# Reading a nanobody interface with an MTH865 family protein

The target is an MTH865 family protein from Euryarchaeota, possibly a single domain of it. The binder is a nanobody of 115 residues.

Target sequence: MGNIEEELREQFFEAFSPATYPISNQMDLVPTLPNGMSTRFESGDFSMTVIELSMRLSDKQDFPYETVEDLIEDLIDGMKEKGII

Starting nanobody: QVQLQESGGGLVQAGGSLRLSCAASGSISDDTFMTWYRQAPGKQREWVATMDDDGKTLYASSVEGRFTLSRDNAKNTVYLQMNSLKPEDTAVYYCNLSETPVEYWGQGTQVTVSS

The predicted pose of the binder on its target:
């Protein structure tokens, strides 16, 4: 149990903070990711790639995002609404 | 568990076409992703294309417009139609099934594109 949300927030921050903001779509994030769309986020039993997350959350994203914090908050909220976390 | 079997690889001349198949057997849940990756010698494995259980697709920019995913739900098989092949498409192509957190991998199928 415990800290899946906190661990994912940290991983998202590390992965997405190098992007140039504002971002207008998910492809703006790809150049800064260590493995592009294959970049994987993991915490305990959770494991999903960027592409898997983007496909599951496509109706929960609200581009553009002015800051990495805004992006991460929407990602976490969308994951909770979809029951992913 | 789930087993994946790729097929359809081979040798083809530049500009040609191949269709890869990834057949899944065993029990599969609804929330799955079927992904093709490829790995050329001396390079890191790269993402090619993904299809979710609703049939939505996404492609790497290097293959978009040339490669097309399709699915036969009755056979639990995803196909990768590869057109306008280039020598840079030469790689071992791997099928991946993801049912978070579990992943299944096929053994890979060699695609060789000669100039």
């Amino acid at each position: 149990m415990g800290n899946i949300e906190e661990e994912l927030r940290e991983q998202f921050f590390e992965a997405f903070s190098p992007a140039t903001y504002p971002i207008s779509n998910q492809m703006d994030l790809v150049p800064t990711l260590p493995n592009g769309m294959s970049t994987r986020f993991e915490s305990g039993d959770f494991s999903m790639t960027v592409i898997e997350l983007s496909m599951r959350l496509s109706d929960k994203q609200d581009f553009p995002y002015e800051t990495v914090e805004d992006l991460i908050e929407d990602l976490i909220d969308g994951m909770k609404e979809k029951g992913i976390i | 568990q789930v087993q994946l079997q790729e097929s359809g690889g081979g040798l083809v001349q530049a500009g040609g076409s191949l269709r890869l198949s990834c057949a899944a057997s065993g029990s599969i849940s609804d929330d799955t992703f079927m992904t093709w990756y490829r790995q050329a010698p001396g390079k890191q494995r790269e993402w090619v294309a993904t299809m979710d259980d609703d049939g939505k697709t996404l492609y790497a920019s290097s293959v978009e417009g040339r490669f097309t995913l399709s699915r036969d739900n009755a056979k639990n098989t995803v196909y990768l139609q590869m057109n306008s092949l280039k020598p840079e498409d030469t790689a071992v192509y791997y099928c991946n099934l993801s049912e978070t957190p579990v992943e299944y991998w096929g053994q890979g199928t060699q695609v060789t594109v000669s100039s």

The site on the target includes Ile51, Glu52, Met55 and Arg56 in helical structure, Arg40 and Phe46 through Thr49 in strands, and loop residues such as Met37 and Asp45. Numbering is sequential along each chain and follows no antibody scheme.

Every structure and outcome here is computed, and none is measured. Each mutant is built on the running best and compared with it.

## 1. Thr50→Val and Thr100→Leu

Problem: The binder's Thr50, in CDR2, rests against target Met55, while its Thr100, in CDR3, hydrogen-bonds to the backbone of target Ser47. What happens when both become hydrophobic?

Solution: The pair is computed to be unfavorable, and the mutant has no reliable placement on the target. Leucine's side chain cannot hydrogen-bond, which may matter, but neither substitution can be blamed individually.

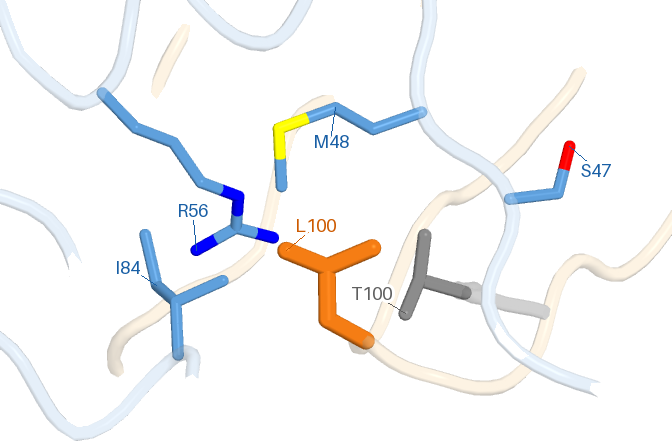
Thr100→Leu near target Ser47, Met48, Arg56 and Ile84, with the old side chain gray, the new one orange and the target's residues blue. Dashes in these pictures mark polar contacts in a single prediction; the discussion ignores those that don't recur across predictions.

## 2. Asp52→Phe

Problem: In CDR2, the binder's Asp52 lies against target Met55. Does an aromatic ring make a better neighbor?

Solution: The substitution is expected to hurt, and the binding pose becomes uncertain. Phenylalanine often suits methionine, but this spot may favor a small, charged group.

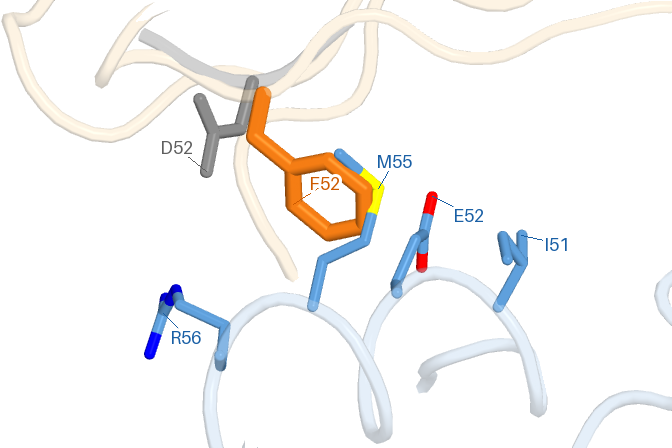
Asp52→Phe laid onto the earlier design's pose, beside target Ile51, Glu52, Met55 and Arg56.

## 3. Glu103→Leu

Problem: The binder's Glu103, in CDR3, forms a salt bridge with target Arg40 but also sits near the like charge of target Glu52. How does leucine fare?

Solution: The predicted effect is negative, with no dependable pose. Leucine removes the possible repulsion, but probably offers the arginine too little in exchange for the salt bridge.

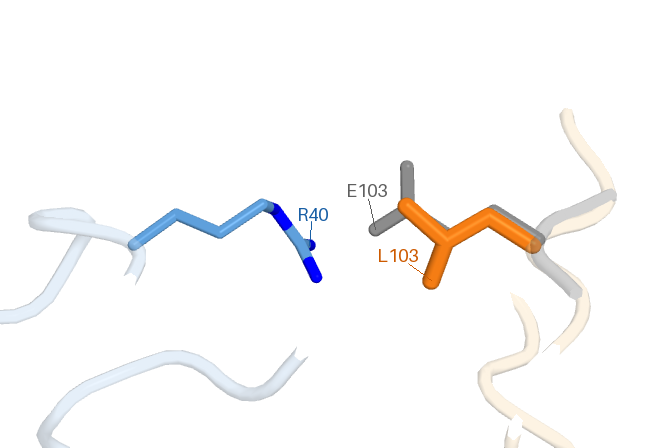
Glu103→Leu next to target Arg40, overlaid on the earlier design's pose.

## 4. Asp31→Pro and Leu58→Phe

Problem: The binder's Asp31, in CDR1, leans on target Arg56, and its Leu58, in CDR2, meets target Ile51. What do proline and phenylalanine do here?

Solution: Together they are predicted to destabilize the complex, which no longer settles convincingly. Proline could constrain the loop, or the ring could crowd the helix; the pairing leaves this open.

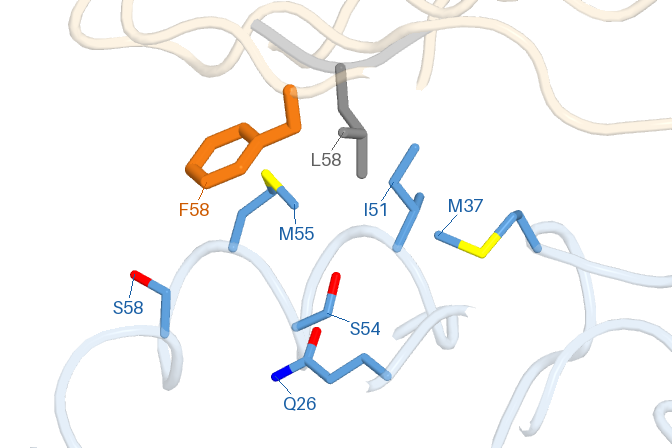
Leu58→Phe among target Gln26, Met37, Ile51, Ser54, Met55 and Ser58.

## 5. Phe33→Arg

Problem: The binder's Phe33, in CDR1, touches target Met48, Glu52, Met55 and Arg56. Can arginine take advantage of that glutamate?

Solution: Arginine is predicted to be damaging, and its contacts cannot be read with confidence. A flexible cation is probably a poor replacement for a flat ring between two methionines and another arginine.

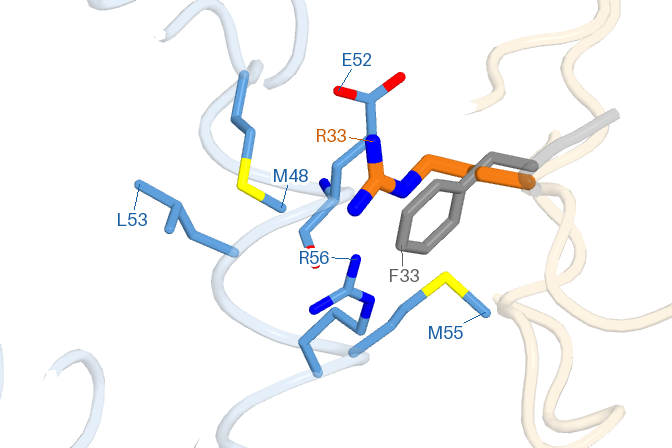
Phe33→Arg placed on the earlier design's pose, with target Met48, Glu52, Leu53, Met55 and Arg56.

## 6. Ser98→Gly

Problem: In CDR3, the binder's Ser98 hydrogen-bonds to target Glu52. What follows from removing its side chain?

Solution: This is computed to be unfavorable, leaving the pose in doubt. The missing hydroxyl is a plausible cause, though glycine may also loosen the loop.

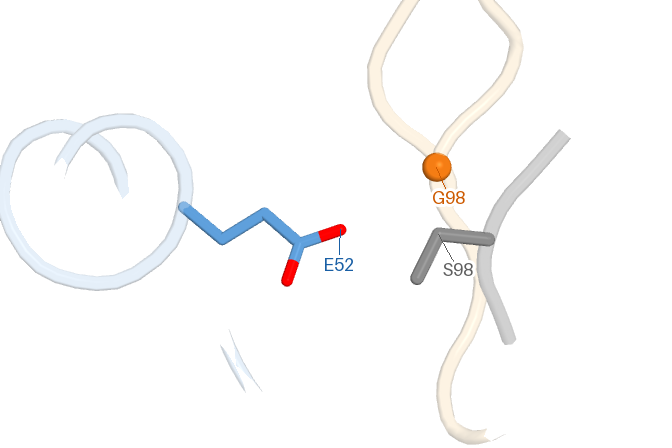
Ser98→Gly opposite target Glu52.

## 7. Thr32→Tyr

Problem: The binder's Thr32, in CDR1, makes no lasting contact with the target. Does tyrosine change anything?

Solution: Tyrosine is predicted to stabilize the complex, and this mutant becomes the running best. The ring only grazes target Arg56, too little to explain the gain. It may act indirectly by steadying the loop, since in this design binder Asp31 and Asp52 both form salt bridges with that arginine.

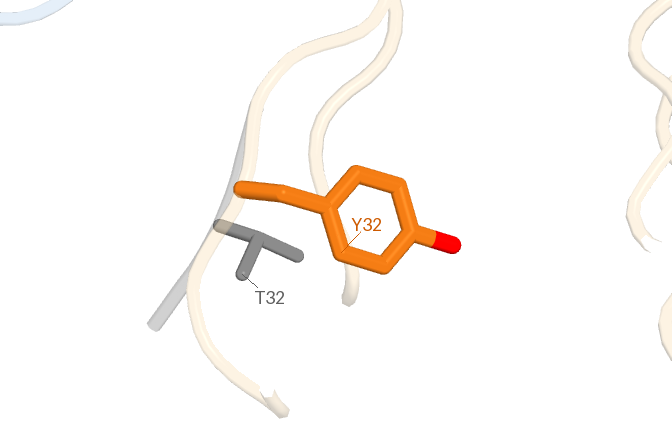
Thr32→Tyr, with no target residue close enough to be drawn.

## 8. Asp52→Phe

Problem: With Tyr32 in place, the binder's Asp52 both touches target Met55 and pairs with target Arg56. How does phenylalanine do in this setting?

Solution: The predicted effect is strongly negative, and no trustworthy pose emerges. The ring cannot form the salt bridge, which may be why it costs more here than in the starting design.

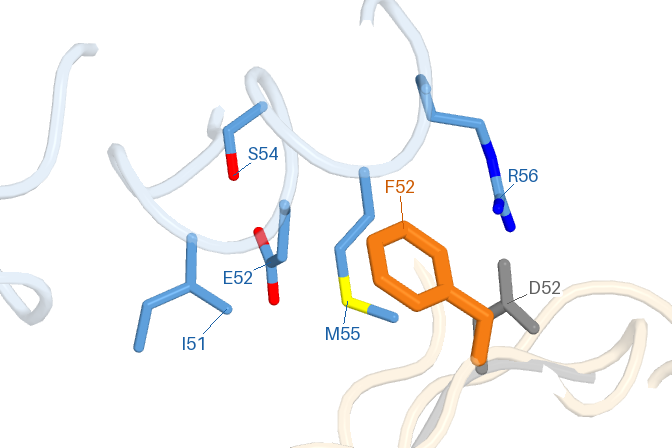
Asp52→Phe superimposed on the earlier design's pose, near target Ile51, Glu52, Ser54, Met55 and Arg56.

## 9. Thr100→Arg

Problem: In the running best, the binder's Thr100 only brushes target Ser47, Met48 and Glu52. What does a long, positive side chain bring?

Solution: Arginine is predicted to be tolerated, with no real gain, so threonine stays. The new residue skims target Ser47 and Met48 without pairing with Glu52, while binder Glu103 loses its packing against target Arg40. One loose fit seems to replace another.

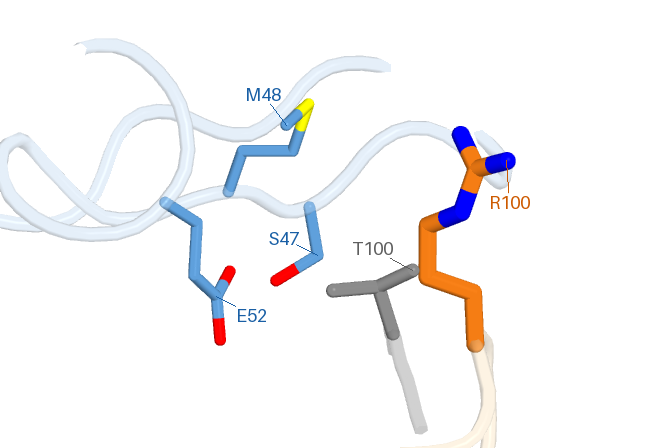
Thr100→Arg beside target Ser47, Met48 and Glu52.

## 10. Asp31→Glu

Problem: The binder's Asp31 forms a salt bridge with target Arg56. Does lengthening the acid by one carbon matter?

Solution: The computed effect is about neutral, and aspartate is kept. Glutamate makes only glancing contact with the arginine, suggesting that this particular salt bridge is dispensable.

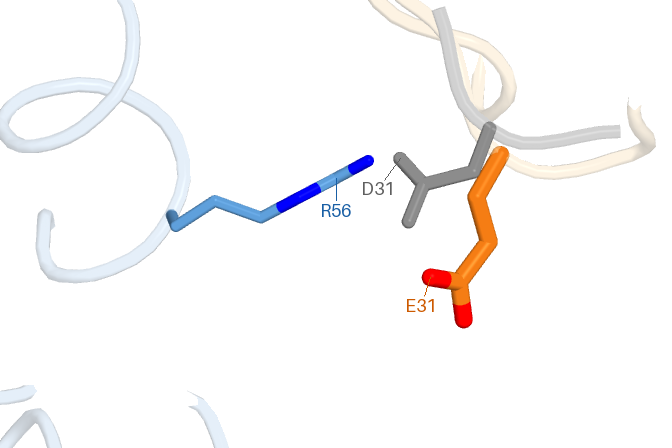
Asp31→Glu facing target Arg56.

## 11. Lys56→Val and Thr100→Asn

Problem: The binder's Lys56, in CDR2, lies against target Met55 and hydrogen-bonds to its backbone and to target Ser58. Binder Thr100 lightly touches target Ser47, Met48 and Glu52. What comes of replacing both?

Solution: The pair is expected to help, and both substitutions enter the running best. Val56 gives up the hydrogen bonds but stays against target Met55. Asn100 nestles against target Phe46 and Met48 and hydrogen-bonds to the Ser47 backbone, while binder Pro101 gains contact with Phe46. A compact amide plausibly suits this strand, though the credit cannot be divided between the substitutions.

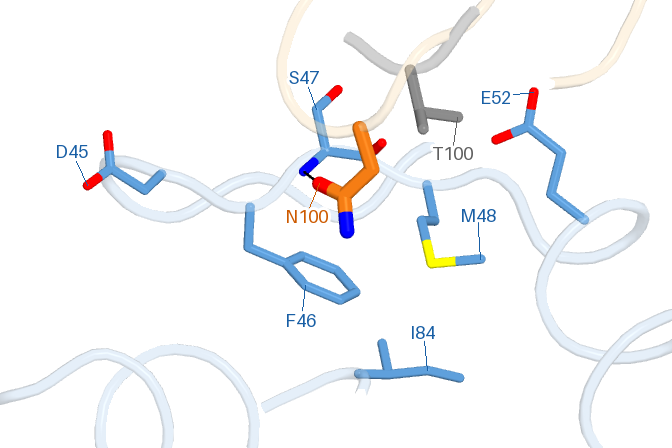
Thr100→Asn among target Asp45, Phe46, Ser47, Met48, Glu52 and Ile84.

## 12. Phe33→Leu

Problem: The binder's Phe33 still spans target Met48, Glu52, Met55 and Arg56. Can a smaller hydrophobic residue do the job?

Solution: Leucine is predicted to be highly damaging. It reaches only target Glu52 and Met55, and the pose shifts. Binder Asp52 and Asp53 lose their salt bridges to target Arg56, binder Asn100 leaves target Phe46, and binder Glu103 approaches the like charge of target Glu52. The ring appears to hold the surrounding contacts in register.

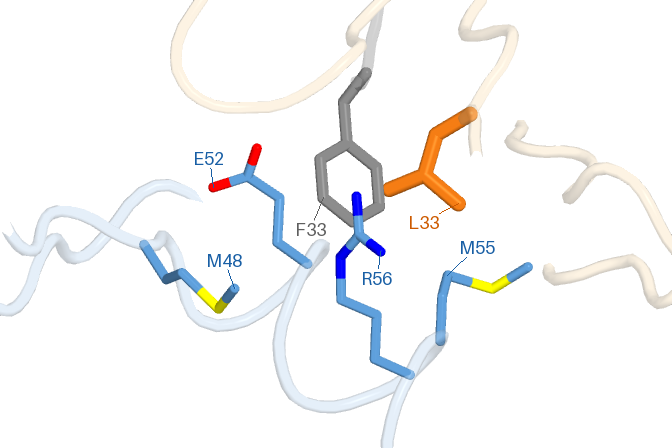
Phe33→Leu with target Met48, Glu52, Met55 and Arg56.

## 13. Asp31→Asn and Glu103→Asp

Problem: The binder's Asp31 pairs with target Arg56, and its Glu103 both packs against and pairs with target Arg40. What do two conservative substitutions do?

Solution: The combination is computed to be unfavorable. Asn31 trades the salt bridge for a hydrogen bond, and the shorter Asp103 keeps its salt bridge but loses the packing. Either change could be responsible.

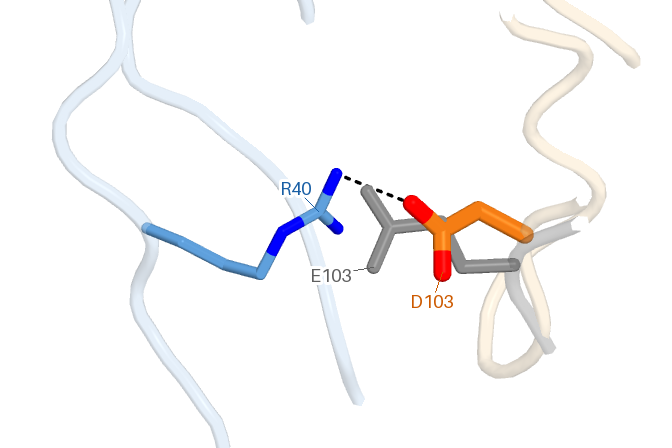
Glu103→Asp alongside target Arg40.

## 14. Asp52→Asn

Problem: The binder's Asp52 contacts target Met55 and forms a salt bridge with target Arg56. Is the same shape enough without the charge?

Solution: Asparagine is expected to hurt badly, and the mutant lacks a credible pose. Since size hardly changes, the negative charge is probably what this position needs.

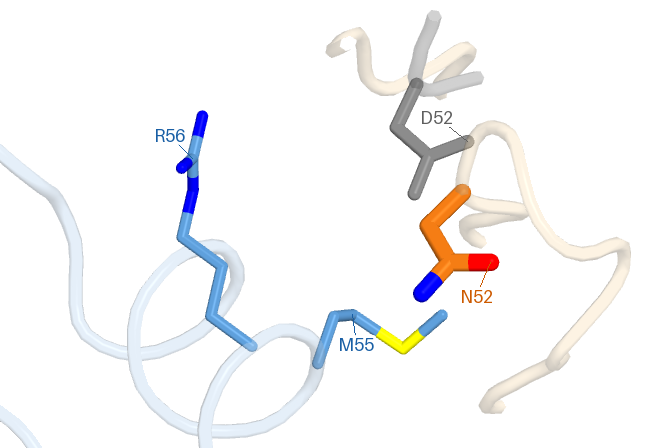
Asp52→Asn near target Met55 and Arg56.

## 15. Thr50→Ile

Problem: The binder's Thr50 now sits against target Ile51 and Met55. How does isoleucine compare?

Solution: Isoleucine is predicted to be advantageous and joins the running best. It touches the same two residues, probably filling this nonpolar patch more fully. Valine in the first mutant is no direct comparison, because it is smaller and comes with a second substitution.

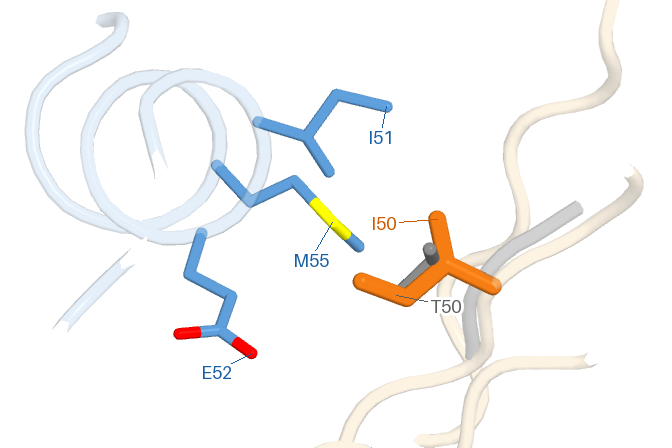
Thr50→Ile against target Ile51, Glu52 and Met55.

## 16. Glu103→Tyr

Problem: The binder's Glu103 retains its packing and salt bridge with target Arg40. What happens with an uncharged aromatic residue?

Solution: The prediction is essentially unchanged, so glutamate remains. Tyrosine lies against the arginine without a salt bridge. Its ring may compensate through an interaction with the cation that leucine cannot offer.

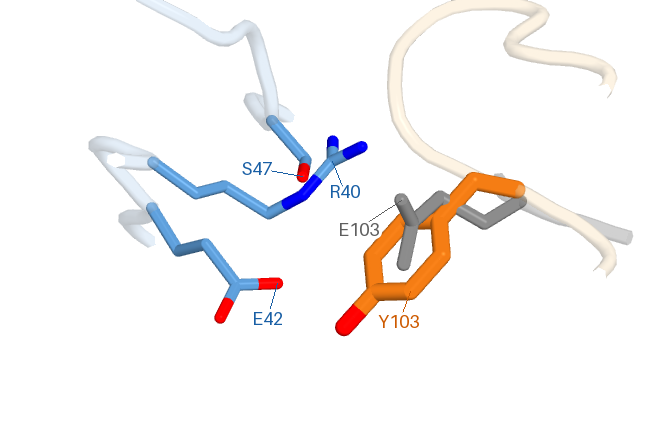
Glu103→Tyr with target Arg40, Glu42 and Ser47.

## 17. Asp52→Asn

Problem: With Ile50 present, the binder's Asp52 still touches target Met55 and pairs with target Arg56. Does asparagine fit this version?

Solution: It is predicted to destabilize the complex. Asn52 stays against target Met55, but both its salt bridge and that of binder Asp53 to target Arg56 disappear. The two acids may work together to position the arginine.

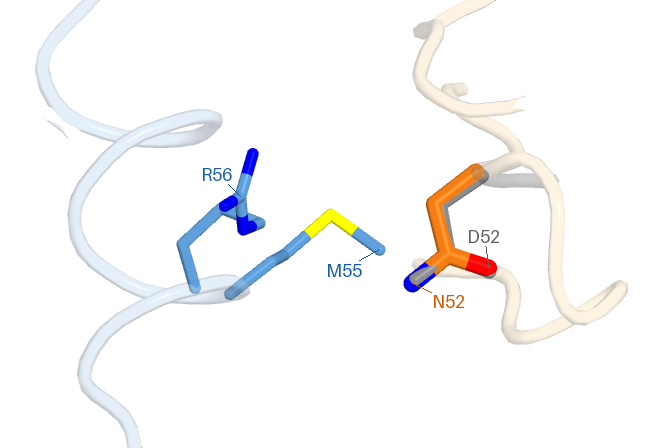
Asp52→Asn beside target Met55 and Arg56.

## 18. Phe33→Leu

Problem: In the Ile50 design, the binder's Phe33 again covers target Met48, Glu52, Met55 and Arg56. How does leucine fare here?

Solution: A large negative effect is predicted. Leucine touches target Glu52 and Arg56 but neither methionine. Binder Ile50 gains contact with target Glu52, while binder Asn100 and Glu103 lose their packing on target Phe46 and Arg40, respectively. Hydrophobicity alone seems unable to replace the ring's breadth.

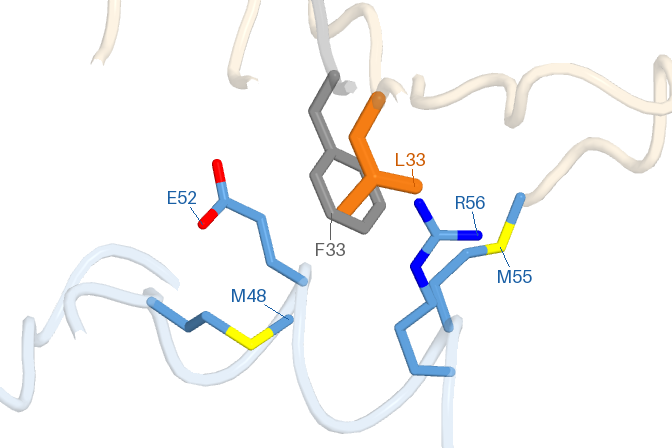
Phe33→Leu amid target Met48, Glu52, Met55 and Arg56.

## What this target wants from a binder

The best design overall is mutant 15, carrying Thr32→Tyr, Thr50→Ile, Lys56→Val and Thr100→Asn. It is predicted to be far better than the start, although its modelled interface is only moderately confident.

Final nanobody: QVQLQESGGGLVQAGGSLRLSCAASGSISDDYFMTWYRQAPGKQREWVAIMDDDGVTLYASSVEGRFTLSRDNAKNTVYLQMNSLKPEDTAVYYCNLSENPVEYWGQGTQVTVSS

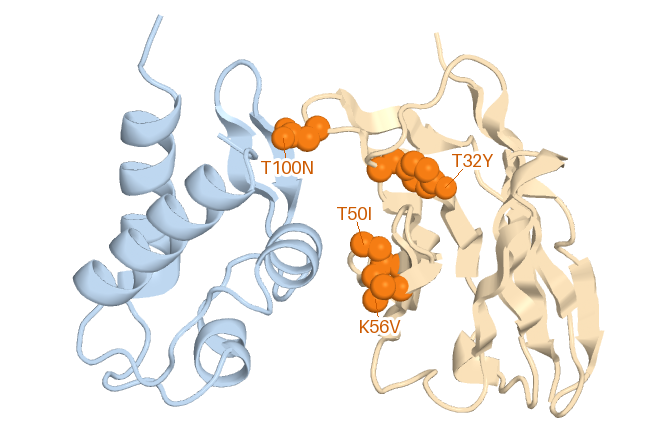
The final complex, with the target pale blue, the binder pale orange and the side chains that differ from the start as orange spheres.

The predictions favor a nonpolar center. Binder Phe33 spans target Met48, Glu52, Met55 and Arg56, and binder Ile50 covers target Ile51 and Met55, with binder Trp47, Val56 and Leu58 extending the patch. Tyrosine is favored at binder position 32, apparently as indirect support.

Around that center, they favor binder Asp52 paired with target Arg56 and a hydroxyl at binder position 98 for target Glu52. Binder Asn100 fits the strand around target Ser47, though its benefit is seen only together with Val56. Opposite target Arg40, binder position 103 accepts glutamate or tyrosine, and position 31 accepts either acid near target Arg56.

On the binder, the predictions argue against leucine or arginine at 33, phenylalanine or asparagine at 52, glycine at 98 and leucine at 103.